Side-chain swaps in a nanobody against a thymidylate kinase-like protein

The target was a thymidylate kinase-like domain-containing protein from a marine sediment metagenome, and the sequence may cover only one domain. The site comprised a β-strand and the helices and loops around it.

Target sequence: MEQLIIFEGISGGGKTTLFTPVHRARNYEDLHIHRFTPTQWVYAQLHDRSVKVEQLQAVEQALEKIVPTLVVWCRPDPQVALDRKLAEGDPNLMEGDFVKADHLYWRYFNEVSTFTRVIELATDKLSVDTCVEIIIEVLREYEDPRS

Starting nanobody: DVQLVESGGGLVQAGGSLRVSCAASGRTLLLYAIGWFRQAPGKEREFVAAINWNSGYTYYADSVKGRFTISRDSAKNTVYLQMNSLKPEDTAVYYCAAIRPGSRLRPAEASNYDYWGQGTQVTVSS

Predicted complex (target, then binder):
Amino acid sequence: MEQLIIFEGISGGGKTTLFTPVHRARNYEDLHIHRFTPTQWVYAQLHDRSVKVEQLQAVEQALEKIVPTLVVWCRPDPQVALDRKLAEGDPNLMEGDFVKADHLYWRYFNEVSTFTRVIELATDKLSVDTCVEIIIEVLREYEDPRS
Amino acid sequence: DVQLVESGGGLVQAGGSLRVSCAASGRTLLLYAIGWFRQAPGKEREFVAAINWNSGYTYYADSVKGRFTISRDSAKNTVYLQMNSLKPEDTAVYYCAAIRPGSRLRPAEASNYDYWGQGTQVTVSS
């Protein structure tokens, strides 16, 4: 297990699409997680549930001490993400208001999260191959920090 | 590594226009955002404008909104700052800077920028 890669963001954001090609390019040597502390906080806000922010922060900090961790924030235009989900015929979405959900992810990453390695990918503007290339280069740069 | 080279600075009369350019080279796949900062003599460096490399989303300081436009040409790895309605108080050295992935995006915070150009002088005469 070389690194931990956490795929995050709203539904329709490309998390699943990137999951397998990144795994393959890394020879399945990394651990992947689909959604973690950011989604737990965002969904709590969307559904008026309380969450202990201190616990989320403690989990993030503890995880980074155990394994090199990269959060991949898949962030398309929220209307594009909604249109994708509607075209798939998936009407029971946890986000509800995709614009509000996108803003809540932004707030989490900028105001709450303690993760030190987060990349934001415009998955509505970048091809799958380009997103994979960026992720692989960020992982490689950590392993060889010459730049 | 990413290298940044500014160009297009010069002398212009108040009310005039000028376009400065920032050419990026090296490992540009890893460019996340490019910003412009400026520094007048005896003053602190201040944020002017920034553009997210991939999304194209733009940010402007209040002092330049409506007068300056930041844009990019990804085929040429170049960012432009079009400066219109120039005032003497816009006189400064203009610096291009870049943020790489893995940093939190706070485009107005100079400490978040990993790479800096050498600067180009813009002088606005009254």

Numbering ran sequentially along each chain, not by an antibody scheme. Structures and outcomes alike were computed, with every effect resting on a model's assessment of the interface and none on measurement. Each candidate was made from the incumbent, the best design up to that point, and compared with it.

The first candidate was Tyr32Asp, in CDR1. Judged against the starting design, its predicted hold was looser. Tyr32 had rested against the target's Glu120 and hydrogen-bonded to it, whereas the variant could not be placed reliably. A carboxylate beside that glutamate would probably be repelled. The swap was dropped.

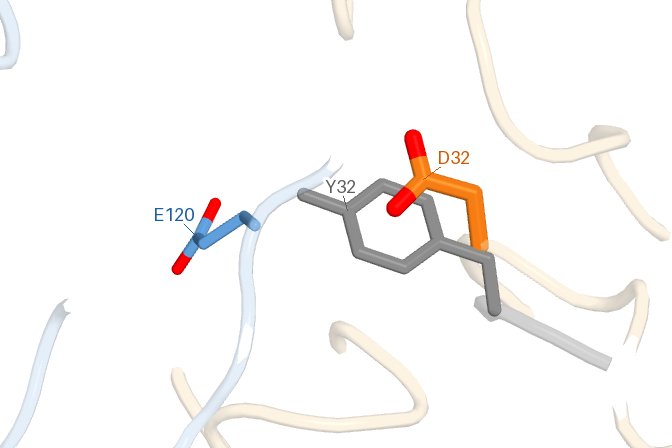
Tyr32Asp beside target Glu120, with the old side chain gray, the new one orange and target residues blue. These views use one predicted model apiece and draw its polar contacts as dashes; a bond that most other predictions lack is treated as absent in the text.

For the Ala108Arg candidate, in CDR3, the predicted strength of binding grew. Neither side chain touched the target steadily, so direct contacts did not explain this. Elsewhere, the binder's Tyr59 gained a hydrogen bond and packing with target Trp106, and its Pro101 shifted from target Val138 to Ile134. This became the incumbent.

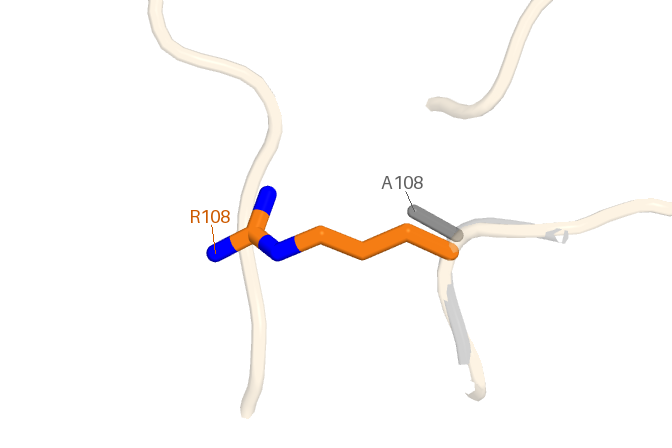
Ala108Arg, with the old binder laid onto the new pose and no target residue close enough to draw.

Leu105Phe, in CDR3, produced much looser predicted binding than the incumbent. Leu105 had nestled among the target's Trp73, Phe109 and Val118, and with phenylalanine no dependable complex emerged. Both side chains are hydrophobic, so the patch seemed to select for leucine's size and shape. Leucine stayed.

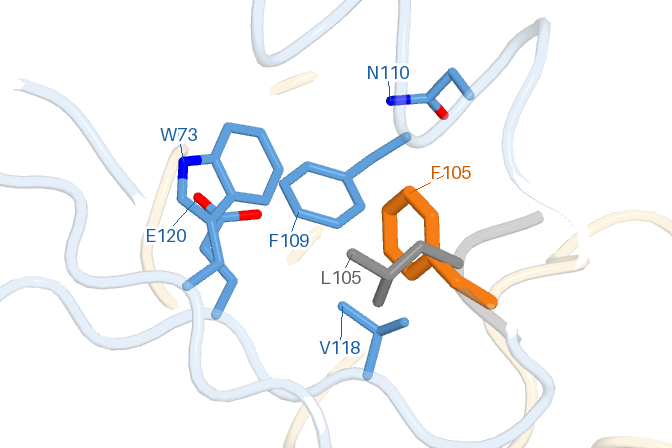
Leu105Phe among target Trp73, Phe109, Asn110, Val118 and Glu120.

With Leu30Tyr + Tyr57Leu + Ser103Asn + Leu105Phe, the modelled interaction was severely undermined, and the pose became uncertain. In the incumbent, Leu30 had lain against target Glu137, Tyr57 against target Trp106, and Ser103 had paired backbones with target Val118. Leu105Phe had been very damaging alone, so little could be inferred about its companions. None was kept.

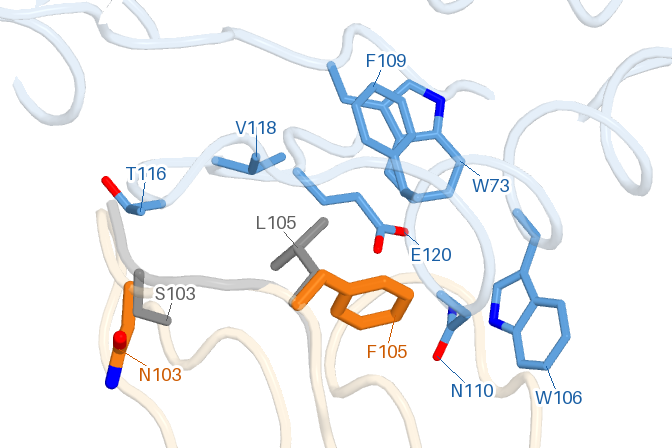
Leu105Phe and Ser103Asn near target Trp73, Phe109, Thr116 and Val118.

In the Leu30Lys + Ser55Gly + Tyr57Leu + Tyr59Asn candidate, the predicted hold was far weaker, with no trustworthy placement. Ser55 had only grazed the target, but both CDR2 tyrosines had leaned on target Trp106. Losing those rings was a plausible cause, though it could not be separated from the other swaps. The incumbent stood.

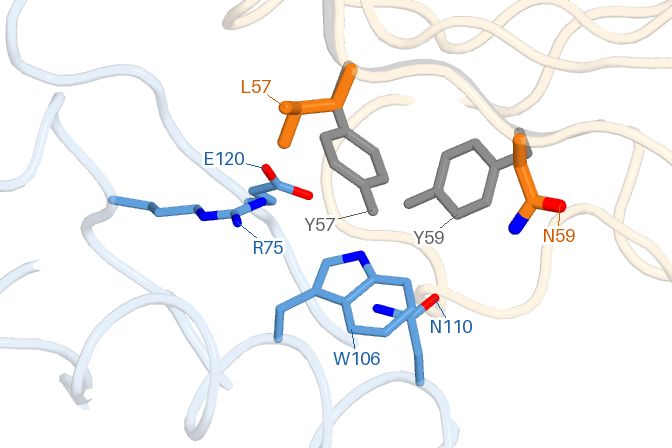
Tyr57Leu and Tyr59Asn near target Arg75 and Trp106, with the variant laid onto the earlier design's pose.

The likely effect of Tyr57Ser was that binding got much weaker. The model could not settle on a pose, and the swap was discarded. Serine retains a hydroxyl but lacks the ring that had met target Trp106, which suggested that tyrosine's reach and broad face mattered here.

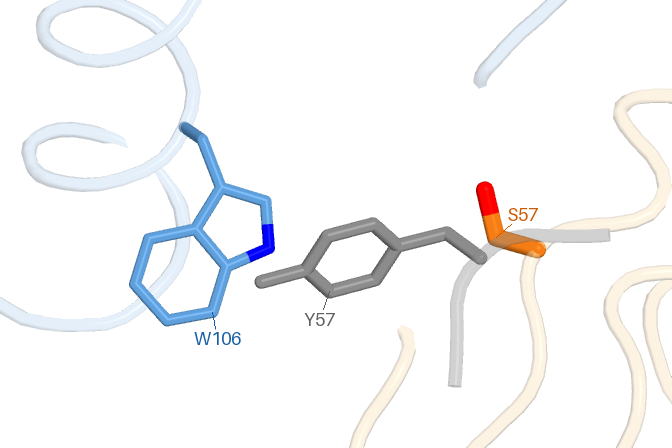
Tyr57Ser beside target Trp106.

Judged against the incumbent, Arg27Trp + Tyr59Asn + Gly102Asp + Leu105Met had a far looser predicted hold and no reliable pose. It gave up Arg27's salt bridge to target Glu137, though also its closeness to the like-charged target Arg140. It further altered the binder residues meeting target Trp106, the Val118 backbone and the hydrophobic patch. No single swap could be blamed, and all were dropped.

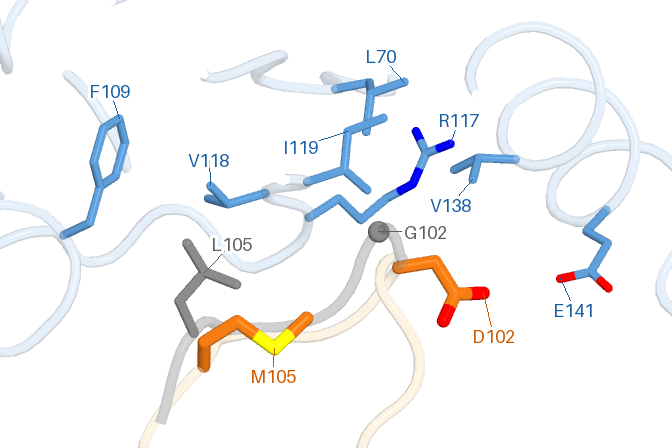
Leu105Met and Gly102Asp near target Phe109, Val118, Val138 and Glu141.

For Tyr32Asn + Asn54Ser + Arg106Lys + Pro107Met, the computed strength of binding grew. Asn32 traded tyrosine's contacts with target Glu120 for hydrogen bonds to the backbone of Val118 and Glu120. Unlike aspartate, its amide is neutral and can donate such bonds. Ser54 stayed against target Leu126 and added a bond to the Ala122 backbone. Lys106 kept arginine's bond to the target's Ser113 backbone but lost those to Phe109 and Asn110. Met107 bonded through its backbone to target Asn110, which proline, lacking an amide hydrogen, had only brushed. The credit could not be divided, and all four entered the incumbent.

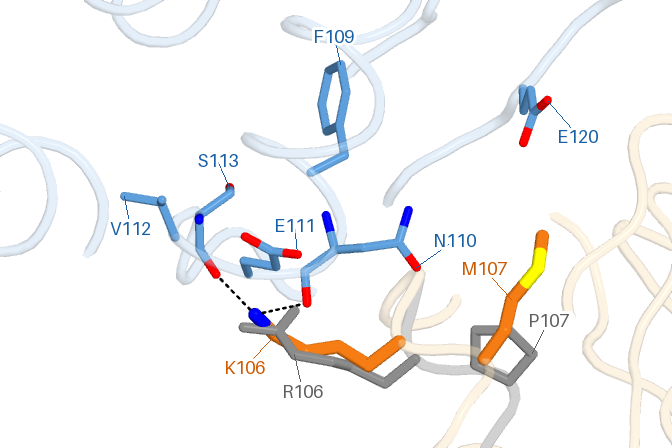
Arg106Lys and Pro107Met near target Phe109, Asn110 and Ser113.

Ser54Phe + Arg100His + Gly102Gln + Leu105Trp produced much looser predicted binding. Phe54 reached target Ile134 and Trp105 spread across the hydrophobic patch, but polar links disappeared. Position 54 lost its bond to target Ala122, His100 merely touched target Glu141 where arginine had formed a salt bridge, and binder residues 102 and 103 no longer paired with the Val118 backbone. The added bulk apparently did not compensate, and the set was rejected.

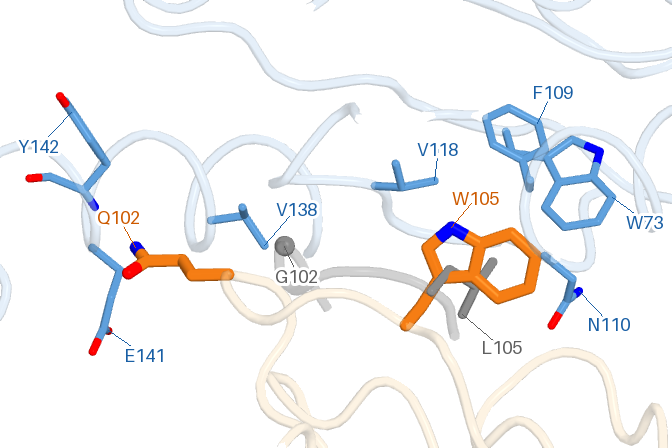
Leu105Trp and Gly102Gln near target Trp73, Phe109, Val118 and Glu141.

Due to Pro101Ala, in CDR3, the modelled interaction was greatly reinforced. Alanine kept proline's contact with target Ile119 and lost the one with Ile134. In CDR2, Asn52 gained a hydrogen bond to target Arg75, and Ser54 bonded to both the backbone and side chain of target Glu120. Removing the rigid ring may have let the whole binder seat better. This became the incumbent.

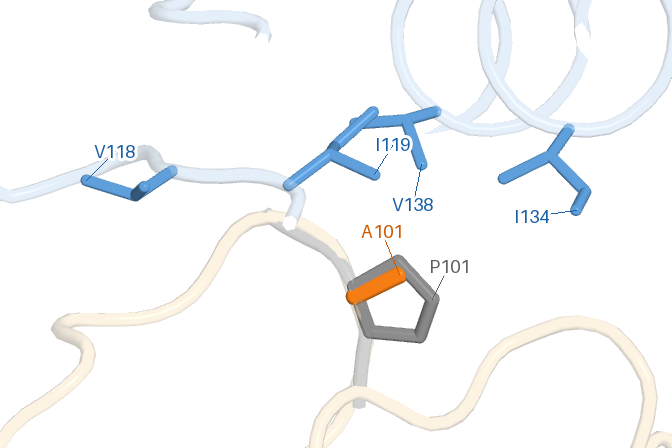
Pro101Ala near target Val118, Ile119, Ile134 and Val138.

In the Tyr57His + Gly102Pro + Leu105Ser + Met107Ser candidate, the predicted hold was far weaker. Tyr57 had by now lain against target Arg75 and bonded to target Asp102, and histidine kept only the Arg75 contact. Pro102, unable to donate a backbone hydrogen bond, lost the pairing with target Val118. Ser105 left the target's Trp73 and Val118, and both new serines only skimmed Asn110. Any of these losses could have contributed, and nothing was carried forward.

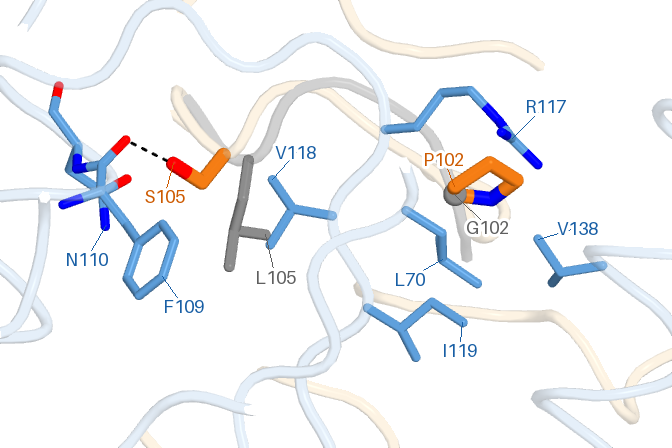
Leu105Ser and Gly102Pro near target Phe109, Asn110, Arg117 and Val118.

The likely effect of Ser103Asp was that binding got neither stronger nor weaker. Aspartate preserved the backbone bond to target Val118, suggesting that the main chain did the work here. A few contacts elsewhere lapsed, including binder Arg104's bond to target Thr114, without evident cost. The incumbent kept serine.

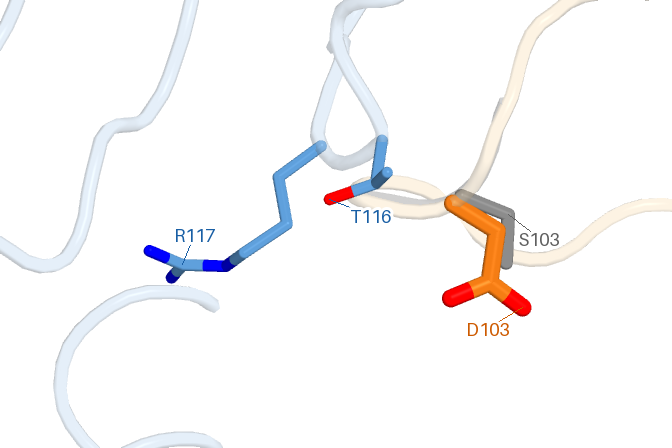
Ser103Asp beside target Thr116 and Arg117.

Judged against the incumbent, Leu29Phe + Tyr57Arg + Gly102Phe + Met107Pro had a much looser predicted hold. Leu29 had lain on the target's Glu133 and Ile134, but phenylalanine hardly reached Ile134. Arg57 formed a salt bridge with target Asp102 while sitting near the like-charged Arg75. Phe102 exchanged the backbone bond to target Val118 for contact with Val138 and Glu141, and Pro107 lost the bond to target Asn110. The set was dropped.

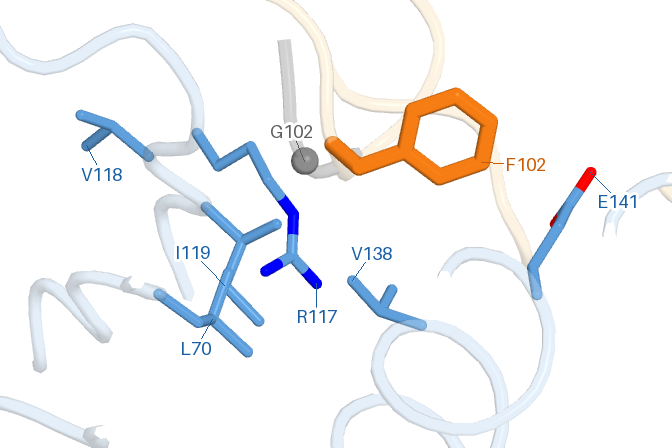
Gly102Phe, one of this candidate's swaps, near target Val118, Val138 and Glu141.

For Gly102Phe alone, the predicted strength of binding shrank sharply, so this swap could have accounted for the previous result. The ring again met target Val138 and Glu141, the Val118 bond again vanished, and binder Asn52 and Ser54 lost hydrogen bonds. Every modelled replacement with a usable pose had broken that backbone pairing, suggesting that only glycine let the loop lie close to the strand. Glycine stayed.

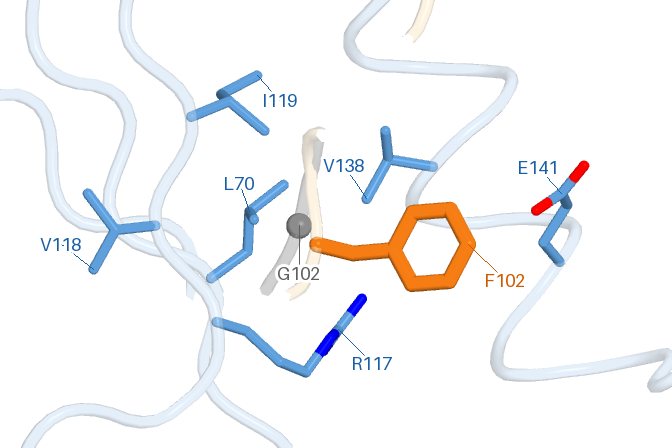
Gly102Phe alone, near target Val118, Ile119, Val138 and Glu141.

Asn52Tyr, in CDR2, produced predicted binding about equivalent to the incumbent's. Tyrosine gave up asparagine's hydrogen bond to target Arg75, stayed against Glu120, reached Trp73 and Trp106, and bonded to the latter. Meanwhile binder Ser54 lost its bonds to target Glu120. Gains and losses seemed to cancel, and asparagine was retained.

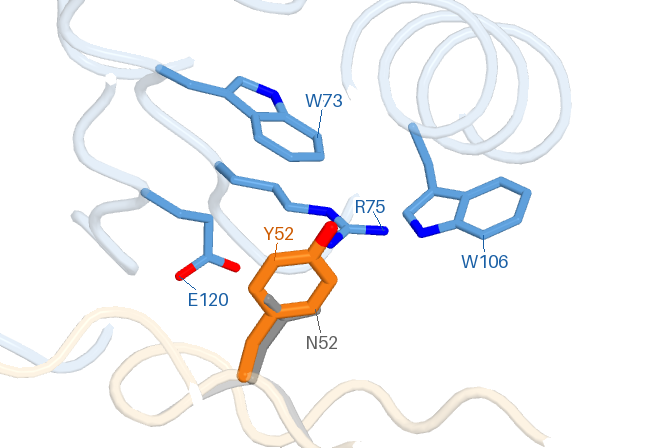
Asn52Tyr among target Trp73, Arg75, Trp106 and Glu120.

The best design overall carried Tyr32Asn + Asn54Ser + Pro101Ala + Arg106Lys + Pro107Met + Ala108Arg. It had a confidently modelled interface and was predicted to bind far better than the start.

Final nanobody: DVQLVESGGGLVQAGGSLRVSCAASGRTLLLNAIGWFRQAPGKEREFVAAINWSSGYTYYADSVKGRFTISRDSAKNTVYLQMNSLKPEDTAVYYCAAIRAGSRLKMREASNYDYWGQGTQVTVSS

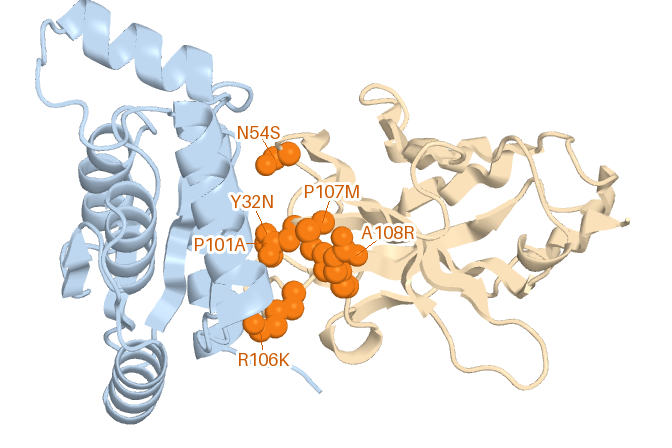
The final complex, with the target pale blue, the binder pale orange and side chains that differ from the start as orange spheres.

The predictions favored a binder whose CDR3 backbone paired with the target strand at Val118. That meant alanine over proline at binder position 101, glycine at 102, and either serine or aspartate at 103. They favored leucine at 105 against target Trp73 and Val118, and tyrosine at 57 in the region of target Arg75 and Trp106, with Tyr59 alongside. Arginine at 108 helped without any steady contact.

Other features were seen in the best model but not isolated by single swaps. Small, neutral hydrogen-bond donors at binder positions 32 and 54 met the target around Glu120, while Lys106 and the Met107 backbone bonded near target Asn110. Binder Arg27 and Arg100 complemented target Glu137 and Glu141, and Leu29 and Leu30 covered target Ile134. The predictions argued against a negative charge at binder position 32, a small side chain at 57, and added bulk at 102 or 105.